User: The target is the 16S rRNA (guanine(966)-N(2))-methyltransferase RsmD from an Oscillospiraceae bacterium, and the binder is a 64-residue minibinder.

Target: MMRIISGSRRGTVLFSPVTDKTRPTTDRVRENIFNIIRFNLPGAKALDLFSGSGGMGIEALSQGAQSCVFVDCEKAATDIIKKNLEKTRLTDVSKVVRASFDAYINSTRDTFDIIFLDPPYHKNLIYEAMKLIKNKGLDNDGCLFVLECDSDEEVKLPSGYEIIREKIYGRVKVSLAKRGEEVK

Starting design: GKIYFFEIKKGGFTFNFKYFFKGDLLHLVIRIKDDDIDDDSYEWFEFVFDKDGNLIKFKYEYIR

Structure prediction before any mutation:
């Protein structure tokens, strides 16, 4: 069961998937991560790619993000995201997109200040998504990437990006990344 | 709107500044990290100013 930790929707319990396929980050882990990224949240345009229940994006909105696009390819997930947005009264600052990550990235003209990536583990999807985001220029200056993977998985980034912080919580690794300042 | 960032390092501290406009309101967010402390703690400030420059909202937290 996932609960909004802080901000304007603090304490709201979100609907979760009915299966164990998408194990939510614990409340304590999410609290720790959102404390680390709190500086980046006010005013940010957020992207919750591979969104699942929408928990990360909704927490970001609760803590001051300006807007969030929620992307997931599964109807069950986008249905849950919509229910959670209604429950938290955040529909007006949100867009829910049922699409594969690559279809969304290639079709959108939106740009983002914080991007959450929690894809299926061990499929190199963080690298693929970030490469597409780089090629399309979707990350604004100062954009923070919040990456979730298995703790034994090496995080591979496209050229020009760097990991600025990593935290390991049992079998889950959360990496914070940004585009490096390489003047050309 | 567009978000502007800058950083100042001075006296063993790192100051990160972020500002943006939301309508007529100027939002300024400041993070102050003591570089001598090896954890994720920092001070966090938010200021909101109206179009005339009046401070209309202030928030401070120590994040640990």
């Amino acid at each position: 069961m996932m609960r909004i930790i802080s901000g304007s929707r603090r304490g709201t319990v979100l609907f979760s998937p009915v299966t164990d396929k998408t194990r939510p980050t614990t409340d304590r882990v999410r609290e720790n991560i959102f404390n680390i990224i709190r500086f980046n949240l006010p005013g940010a345009k957020a992207l919750d790619l591979f969104s699942g229940s929408g928990g990360m994006g909704i927490e970001a909105l609760s803590q001051g993000a300006q807007s969030c696009v929620f992307v997931d390819c599964e109807k069950a997930a986008t249905d849950i995201i919509k229910k959670n947005l209604e429950k938290t009264r955040l529909t007006d600052v949100s867009k829910v997109v049922r699409a594969s990550f690559d279809a969304y990235i290639n079709s959108t003209r939106d740009t983002f200040d914080i991007i959450f990536l929690d894809p299926p583990y061990h499929k190199n999807l963080i690298y693929e998504a970030m490469k597409l985001i780089k090629n399309k220029g979707l990350d604004n200056d100062g954009c923070l990437f919040v990456l979730e993977c298995d703790s034994d998985e090496e995080v591979k980034l496209p050229s020009g990006y760097e990991i600025i912080r990593e935290k390991i919580y049992g079998r889950v690794k959360v990496s914070l990344a940004k585009r490096g300042e390489e003047v050309k | 709107g567009k978000i502007y960032f800058f950083e100042i390092k001075k006296g063993g501290f790192t100051f990160n500044f972020k500002y943006f406009f939301k309508g007529d309101l100027l939002h300024l967010v400041i993070r102050i990290k003591d570089d001598d402390i090896d954890d994720d703690s920092y001070e966090w400030f938010e200021f909101v100013f109206d179009k005339d420059g009046n401070l209309i909202k202030f928030k401070y937290e120590y994040i640990r």

How does this design sit on the target?

Advisor: Every structure here is computed, and every verdict on binding comes from a predicted interface, with nothing measured. The binder lays a five-stranded sheet against the target's helical stretch from Asn35 to Leu41 and the loop after it. Binder residues Phe5, Asn16, Lys18, Val29 and Arg31 surround target Phe39, and Lys18 also hydrogen-bonds to the target backbone. Binder Asp40 forms salt bridges with target Arg165 and Lys167, and binder Glu61 with target Arg38.

User: What happens with R31K and Y42F in the binder?

Advisor: The pair is predicted to be neutral, so the starting sequence remains the working design. Binder Lys31 rests on target Phe39 as the arginine does. Without its hydroxyl, binder residue 42 loses a hydrogen bond to the backbone of target Asn35 and only grazes the helix, while binder Ile63 gains contact with target Arg38. That hydrogen bond appears dispensable.

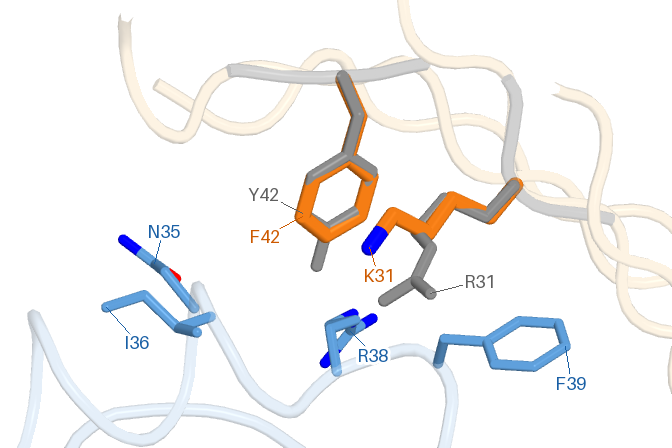
Y42F and R31K near target Asn35, Ile36, Arg38 and Phe39, with old side chains gray, new ones orange and target residues blue. Each close-up shows one of several predicted models, with close polar atoms joined by dashes; a bond that most other predictions lack is treated as absent in the text.

User: And K18R, F20K, R31I and W44F?

Advisor: These are predicted to be strongly deleterious and are dropped, with no reliable pose to inspect. Binder Lys18 normally bonds to the backbone of target Phe39, Asn40 and Pro42, and arginine's broad, flat tip may not fit there. F20K also puts a charge where a ring covers target Pro42 and Gly43. No single change can be blamed.

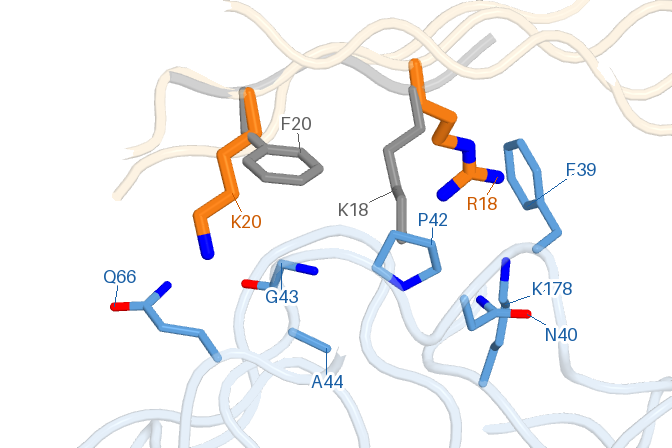
K18R and F20K laid onto the earlier pose, near target Phe39, Asn40, Pro42 and Gly43.

User: What about K18M, R31M, E46I and K59E?

Advisor: The prediction is again strongly deleterious, and the placement is uncertain. Methionine is about as long as binder Lys18 but cannot donate its hydrogen bonds. K59E removes a positive charge near target Arg38, which should suit that spot, but any benefit is hidden in this combination.

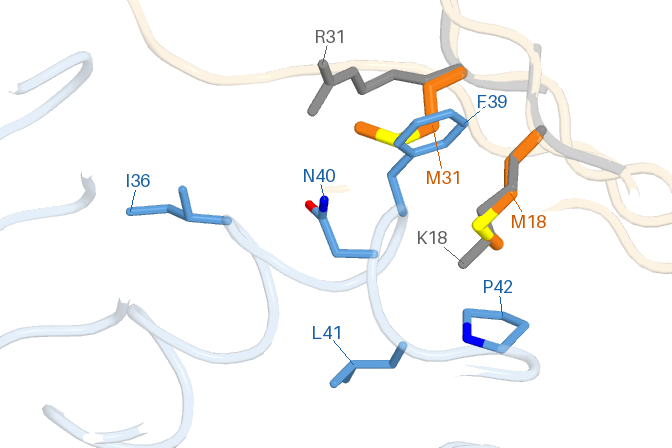
K18M and R31M laid onto the earlier pose, near target Phe39, Asn40 and Pro42.

User: How do F17Y, D40L, E61K and I63E fare?

Advisor: Together they are predicted to be highly deleterious, leaving no trustworthy pose. Leucine cannot replace the salt bridges from binder Asp40 to target Arg165 and Lys167, and E61K sets a positive charge against target Arg38. Lost charge pairing is a plausible cause.

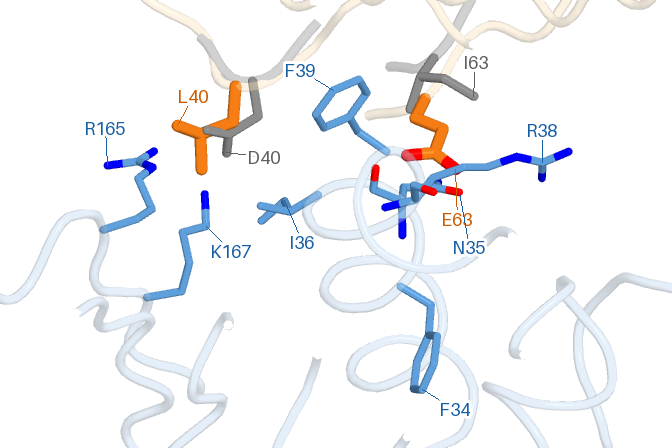
D40L and I63E laid onto the earlier pose, near target Asn35, Arg38, Arg165 and Lys167.

User: What does F5Y do?

Advisor: It is predicted to be beneficial and enters the working design. Binder Tyr5 lies against target Phe39 and Gly142, just as the phenylalanine does. The added hydroxyl may suit the polar surroundings of the Gly142 loop, but no new hydrogen bond appears, so the contacts leave the gain unexplained.

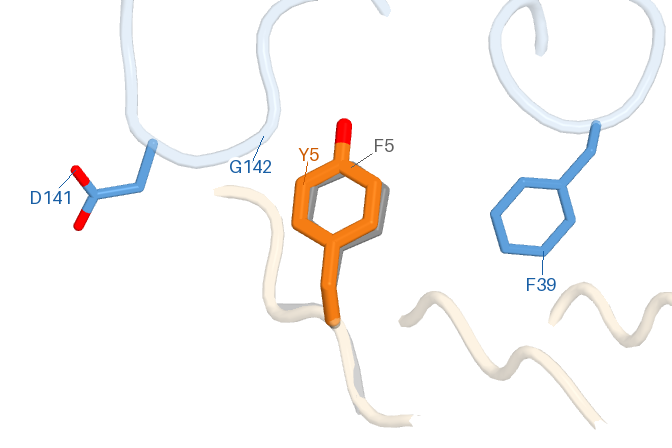
F5Y beside target Phe39, Asp141 and Gly142.

User: Suppose the binder takes F20D and Y42I?

Advisor: That is predicted to be severely deleterious, so the working design stays. No dependable pose emerges. Aspartate is a poor substitute for the binder ring covering target Pro42 and Gly43, and the shorter, branched isoleucine may not reach the helix around target Asn35 as binder Tyr42 does.

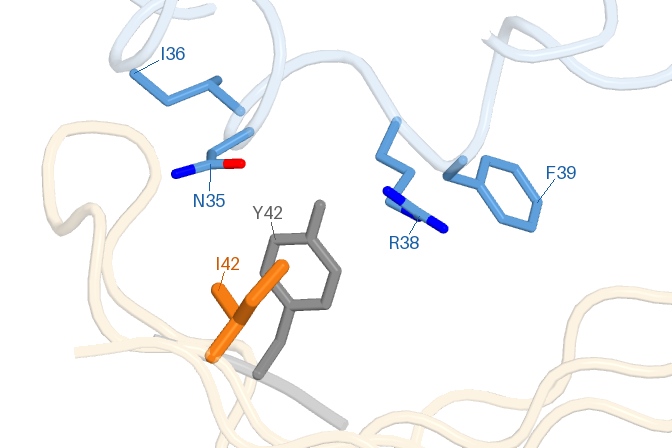
Y42I laid onto the earlier pose, near target Asn35, Ile36, Arg38 and Phe39.

User: And Y5V with Y42R?

Advisor: A strongly deleterious effect is predicted, with the binding mode unresolved. Valine is probably too short to span target Phe39 and Gly142. Arginine at binder position 42 trades a ring against the helix for a positive charge near target Arg38 and Arg165. Either could be responsible.

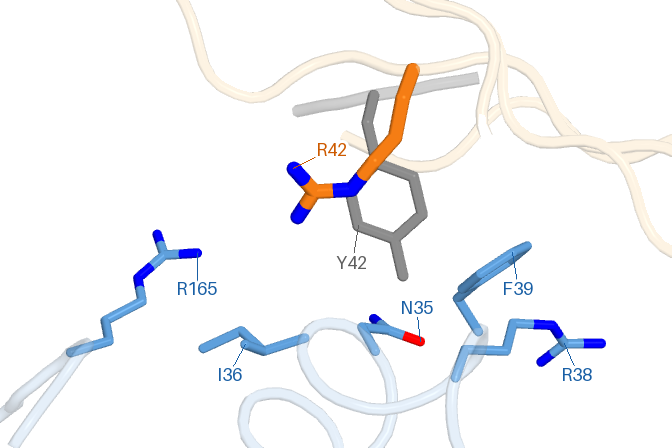
Y42R near target Asn35, Arg38, Phe39 and Arg165.

User: What comes of Y5F, K18R, R31F and E61W?

Advisor: This design is predicted to be very deleterious and cannot be placed with confidence. Y5F gives back the earlier gain, but the starting design docks with that phenylalanine, so the other changes look more suspect. They disturb binder Lys18's backbone bonds, put a rigid ring beside target Phe39 and remove the salt bridge to target Arg38.

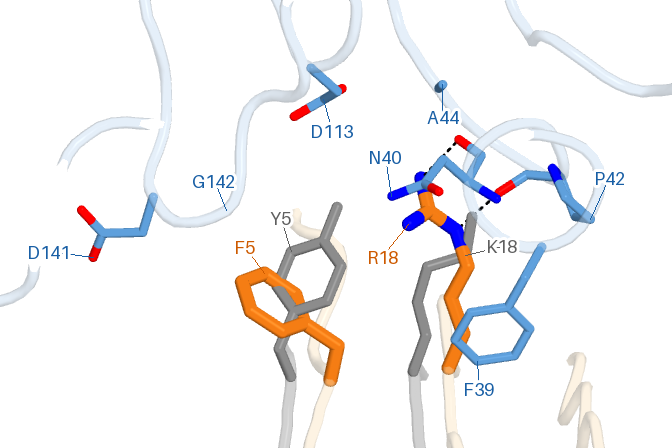
K18R and Y5F near target Phe39, Asn40, Pro42 and Gly142.

User: What about K18F alone?

Advisor: By itself it is predicted to be strongly deleterious, with no reliable pose. Binder Lys18 lays its carbon chain along target Phe39 and Pro42 while its amino group bonds to the backbone where the helix ends. Such helix ends expose carbonyl oxygens that welcome a positive donor. Phenylalanine offers only nonpolar bulk. Given the arginine and methionine designs too, the site seems to need both lysine's slim shape and its charged tip.

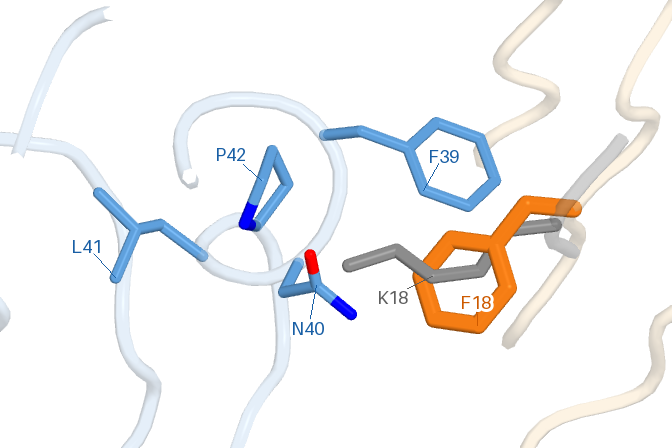
K18F laid onto the earlier pose, near target Phe39, Asn40, Leu41 and Pro42.

User: And I63A?

Advisor: It is predicted to be deleterious, though less drastically, and is not kept. In the working design, binder Ile63 leans on target Asn35 and Arg38, which alanine hardly reaches. Binder Trp44 picks up contact with target Pro42, apparently too little to compensate. Even polar target residues offer useful surface for a nonpolar side chain to cover.

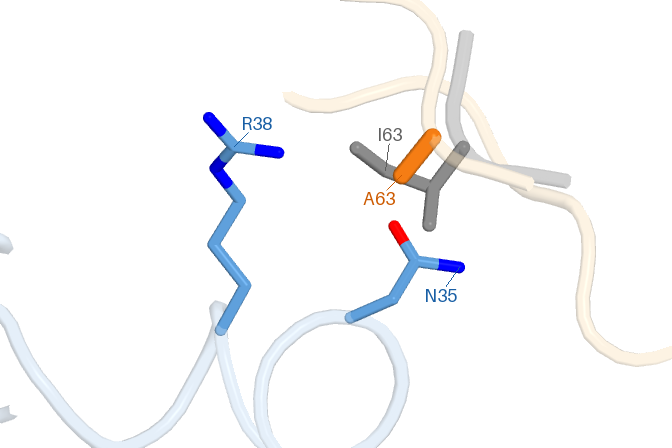
I63A beside target Asn35 and Arg38.

User: How about Y5Q, I30T, E46V and E61M?

Advisor: The set is predicted to be strongly deleterious, and its pose is unreliable. Binder residues 30 and 46 only brush the target, though changing them could affect the sheet itself. The more obvious losses are binder Tyr5's ring against target Phe39 and binder Glu61's pairing with target Arg38.

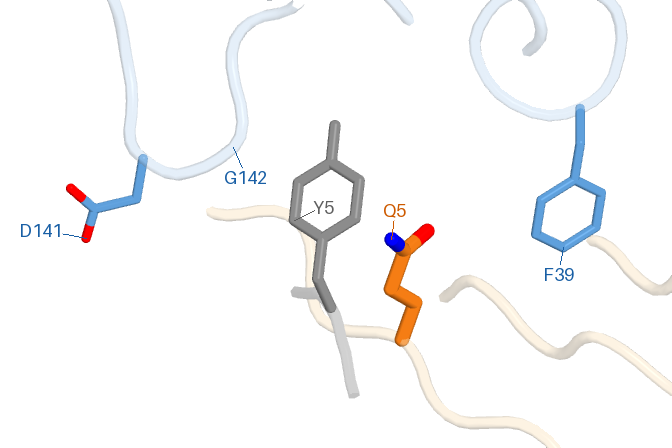
Y5Q near target Phe39, Asp141 and Gly142.

User: What do I3V, Y5E, N16E and E61V give?

Advisor: They give a design predicted to be heavily deleterious, with no clear docking. The new glutamates bring charge around nonpolar target Phe39, with binder position 5 also near acidic target Asp141. I3V shortens the side chain touching target Asp113, and E61V removes the bridge to target Arg38. Their effects cannot be separated.

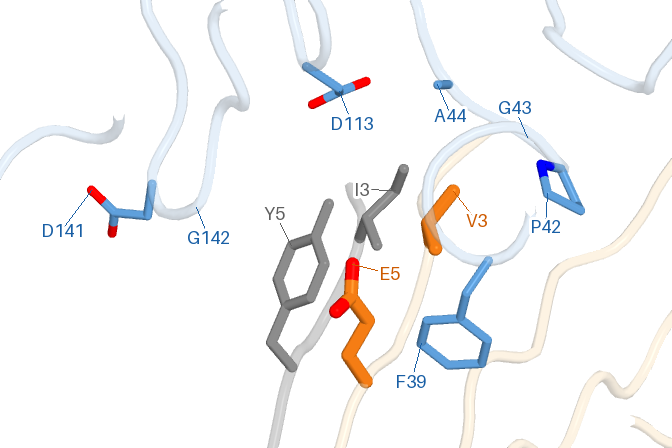
I3V and Y5E near target Phe39, Asp113, Asp141 and Gly142.

User: And I3T, F17L, D40N and E46H?

Advisor: Prediction marks these as strongly deleterious too, without a credible pose. Asparagine keeps the shape of binder Asp40 but lacks the charge that pairs with target Arg165 and Lys167. That hints that the charge matters, although the accompanying changes prevent a firm conclusion.

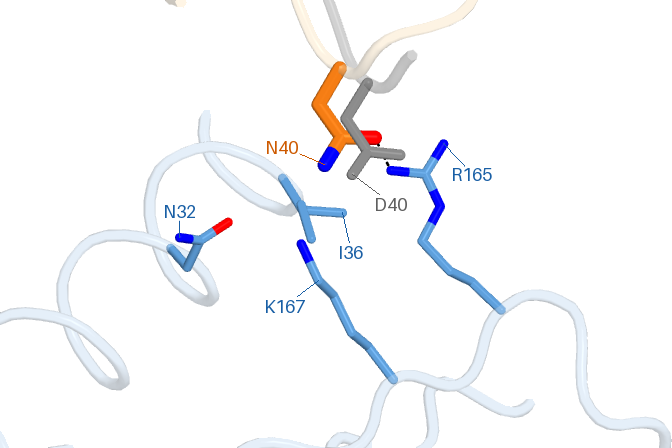
D40N near target Asn32, Ile36, Arg165 and Lys167.

User: What happens with G1P and E61L?

Advisor: The two are predicted to be sharply deleterious, and the placement is again doubtful. Binder Gly1 scarcely meets target Gln66, whereas binder Glu61 forms a salt bridge with target Arg38 that leucine cannot make. E61L is the likelier cause, consistent with every other design that replaces this glutamate, but it is never tested alone.

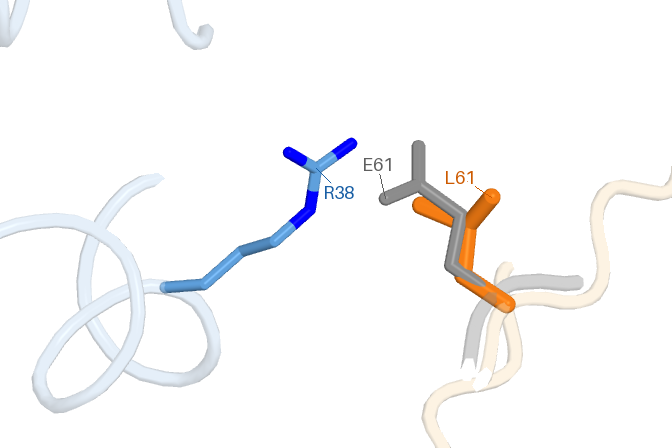
E61L laid onto the earlier pose, beside target Arg38.

User: What about G11D and W44F?

Advisor: This pair is predicted to be beneficial, and both join the working design. Binder Trp44 contacts target Arg38, while the smaller Phe44 also reaches target Phe39 and Pro42. Binder Tyr42 gains a hydrogen bond to the backbone of target Arg38. A smaller ring may let the sheet settle closer. Binder residue 11 makes no lasting target contact before or after, but it could still contribute through its loop.

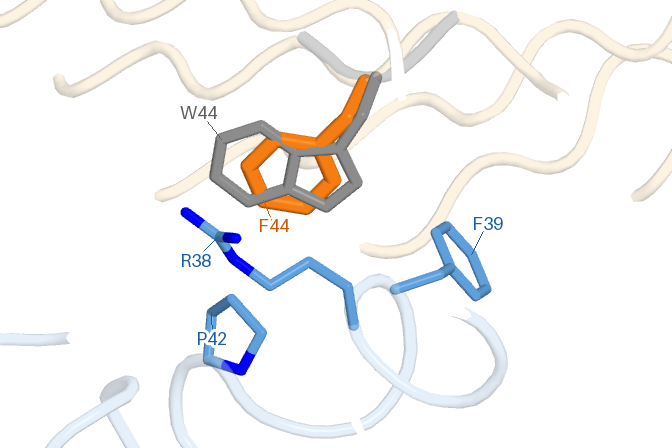
W44F beside target Arg38, Phe39 and Pro42.

User: And I30V, R31K, Y42F and E46Q?

Advisor: Their combined effect is predicted to be beneficial, and all are carried forward. Binder Phe42 gives up the tyrosine's hydrogen bonds to the backbone of target Asn35 and Arg38, and instead nestles against target Ile36 and Arg38. Binder Lys31 stays on target Phe39, while Val30 and Gln46 remain marginal contacts. R31K and Y42F together are predicted to be neutral in the starting design, so the gain may come from I30V or E46Q, or depend on the changes adopted in between.

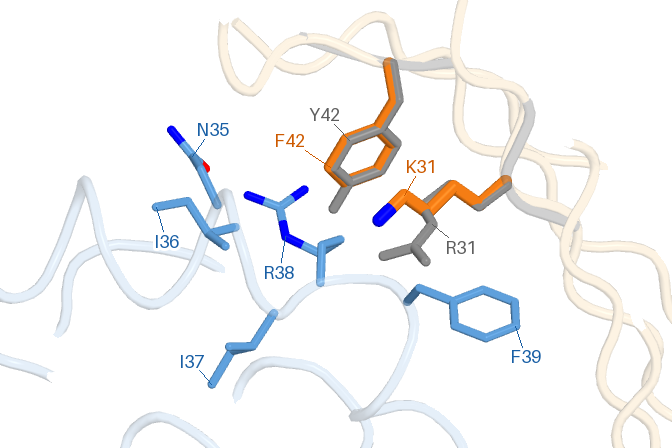
Y42F and R31K beside target Asn35, Ile36, Arg38 and Phe39.

User: Which design is best overall, and what does this target want?

Advisor: The best is this latest working design, carrying F5Y, G11D, I30V, R31K, Y42F, W44F and E46Q. Its modelled interface is confident, and it is predicted to be far better than the start.

Final design: GKIYYFEIKKDGFTFNFKYFFKGDLLHLVVKIKDDDIDDDSFEFFQFVFDKDGNLIKFKYEYIR

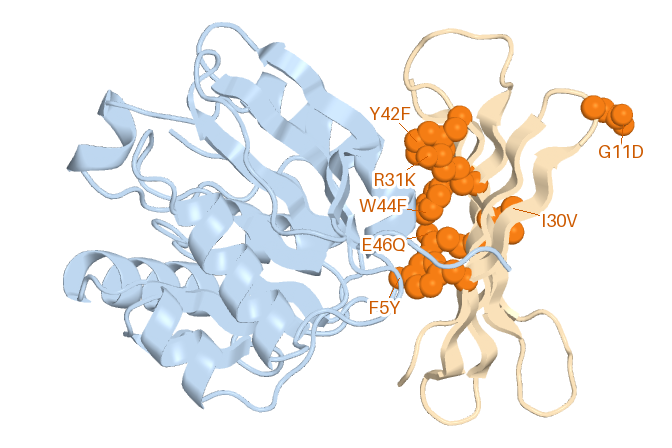
The final complex, with the target pale blue, the binder pale orange and side chains that differ from the start as orange spheres.

The predictions favor a sheet that encloses target Phe39 and Pro42, with charged partners at the edges. The clearest preferences on the binder, each from a single change, are lysine at 18 for the backbone at the helix end, tyrosine over phenylalanine at 5, and isoleucine over alanine at 63 to cover target Asn35 and Arg38.

Combined changes give weaker support for aromatic rings at binder positions 20, 42 and 44, all phenylalanine in the best design, and for lysine or arginine at 31. They also favor keeping binder Asp40 opposite target Arg165 and Lys167, and binder Glu61 opposite target Arg38. The predictions argue against replacing binder Lys18, removing those acidic partners, or swapping the interface rings for small or charged side chains.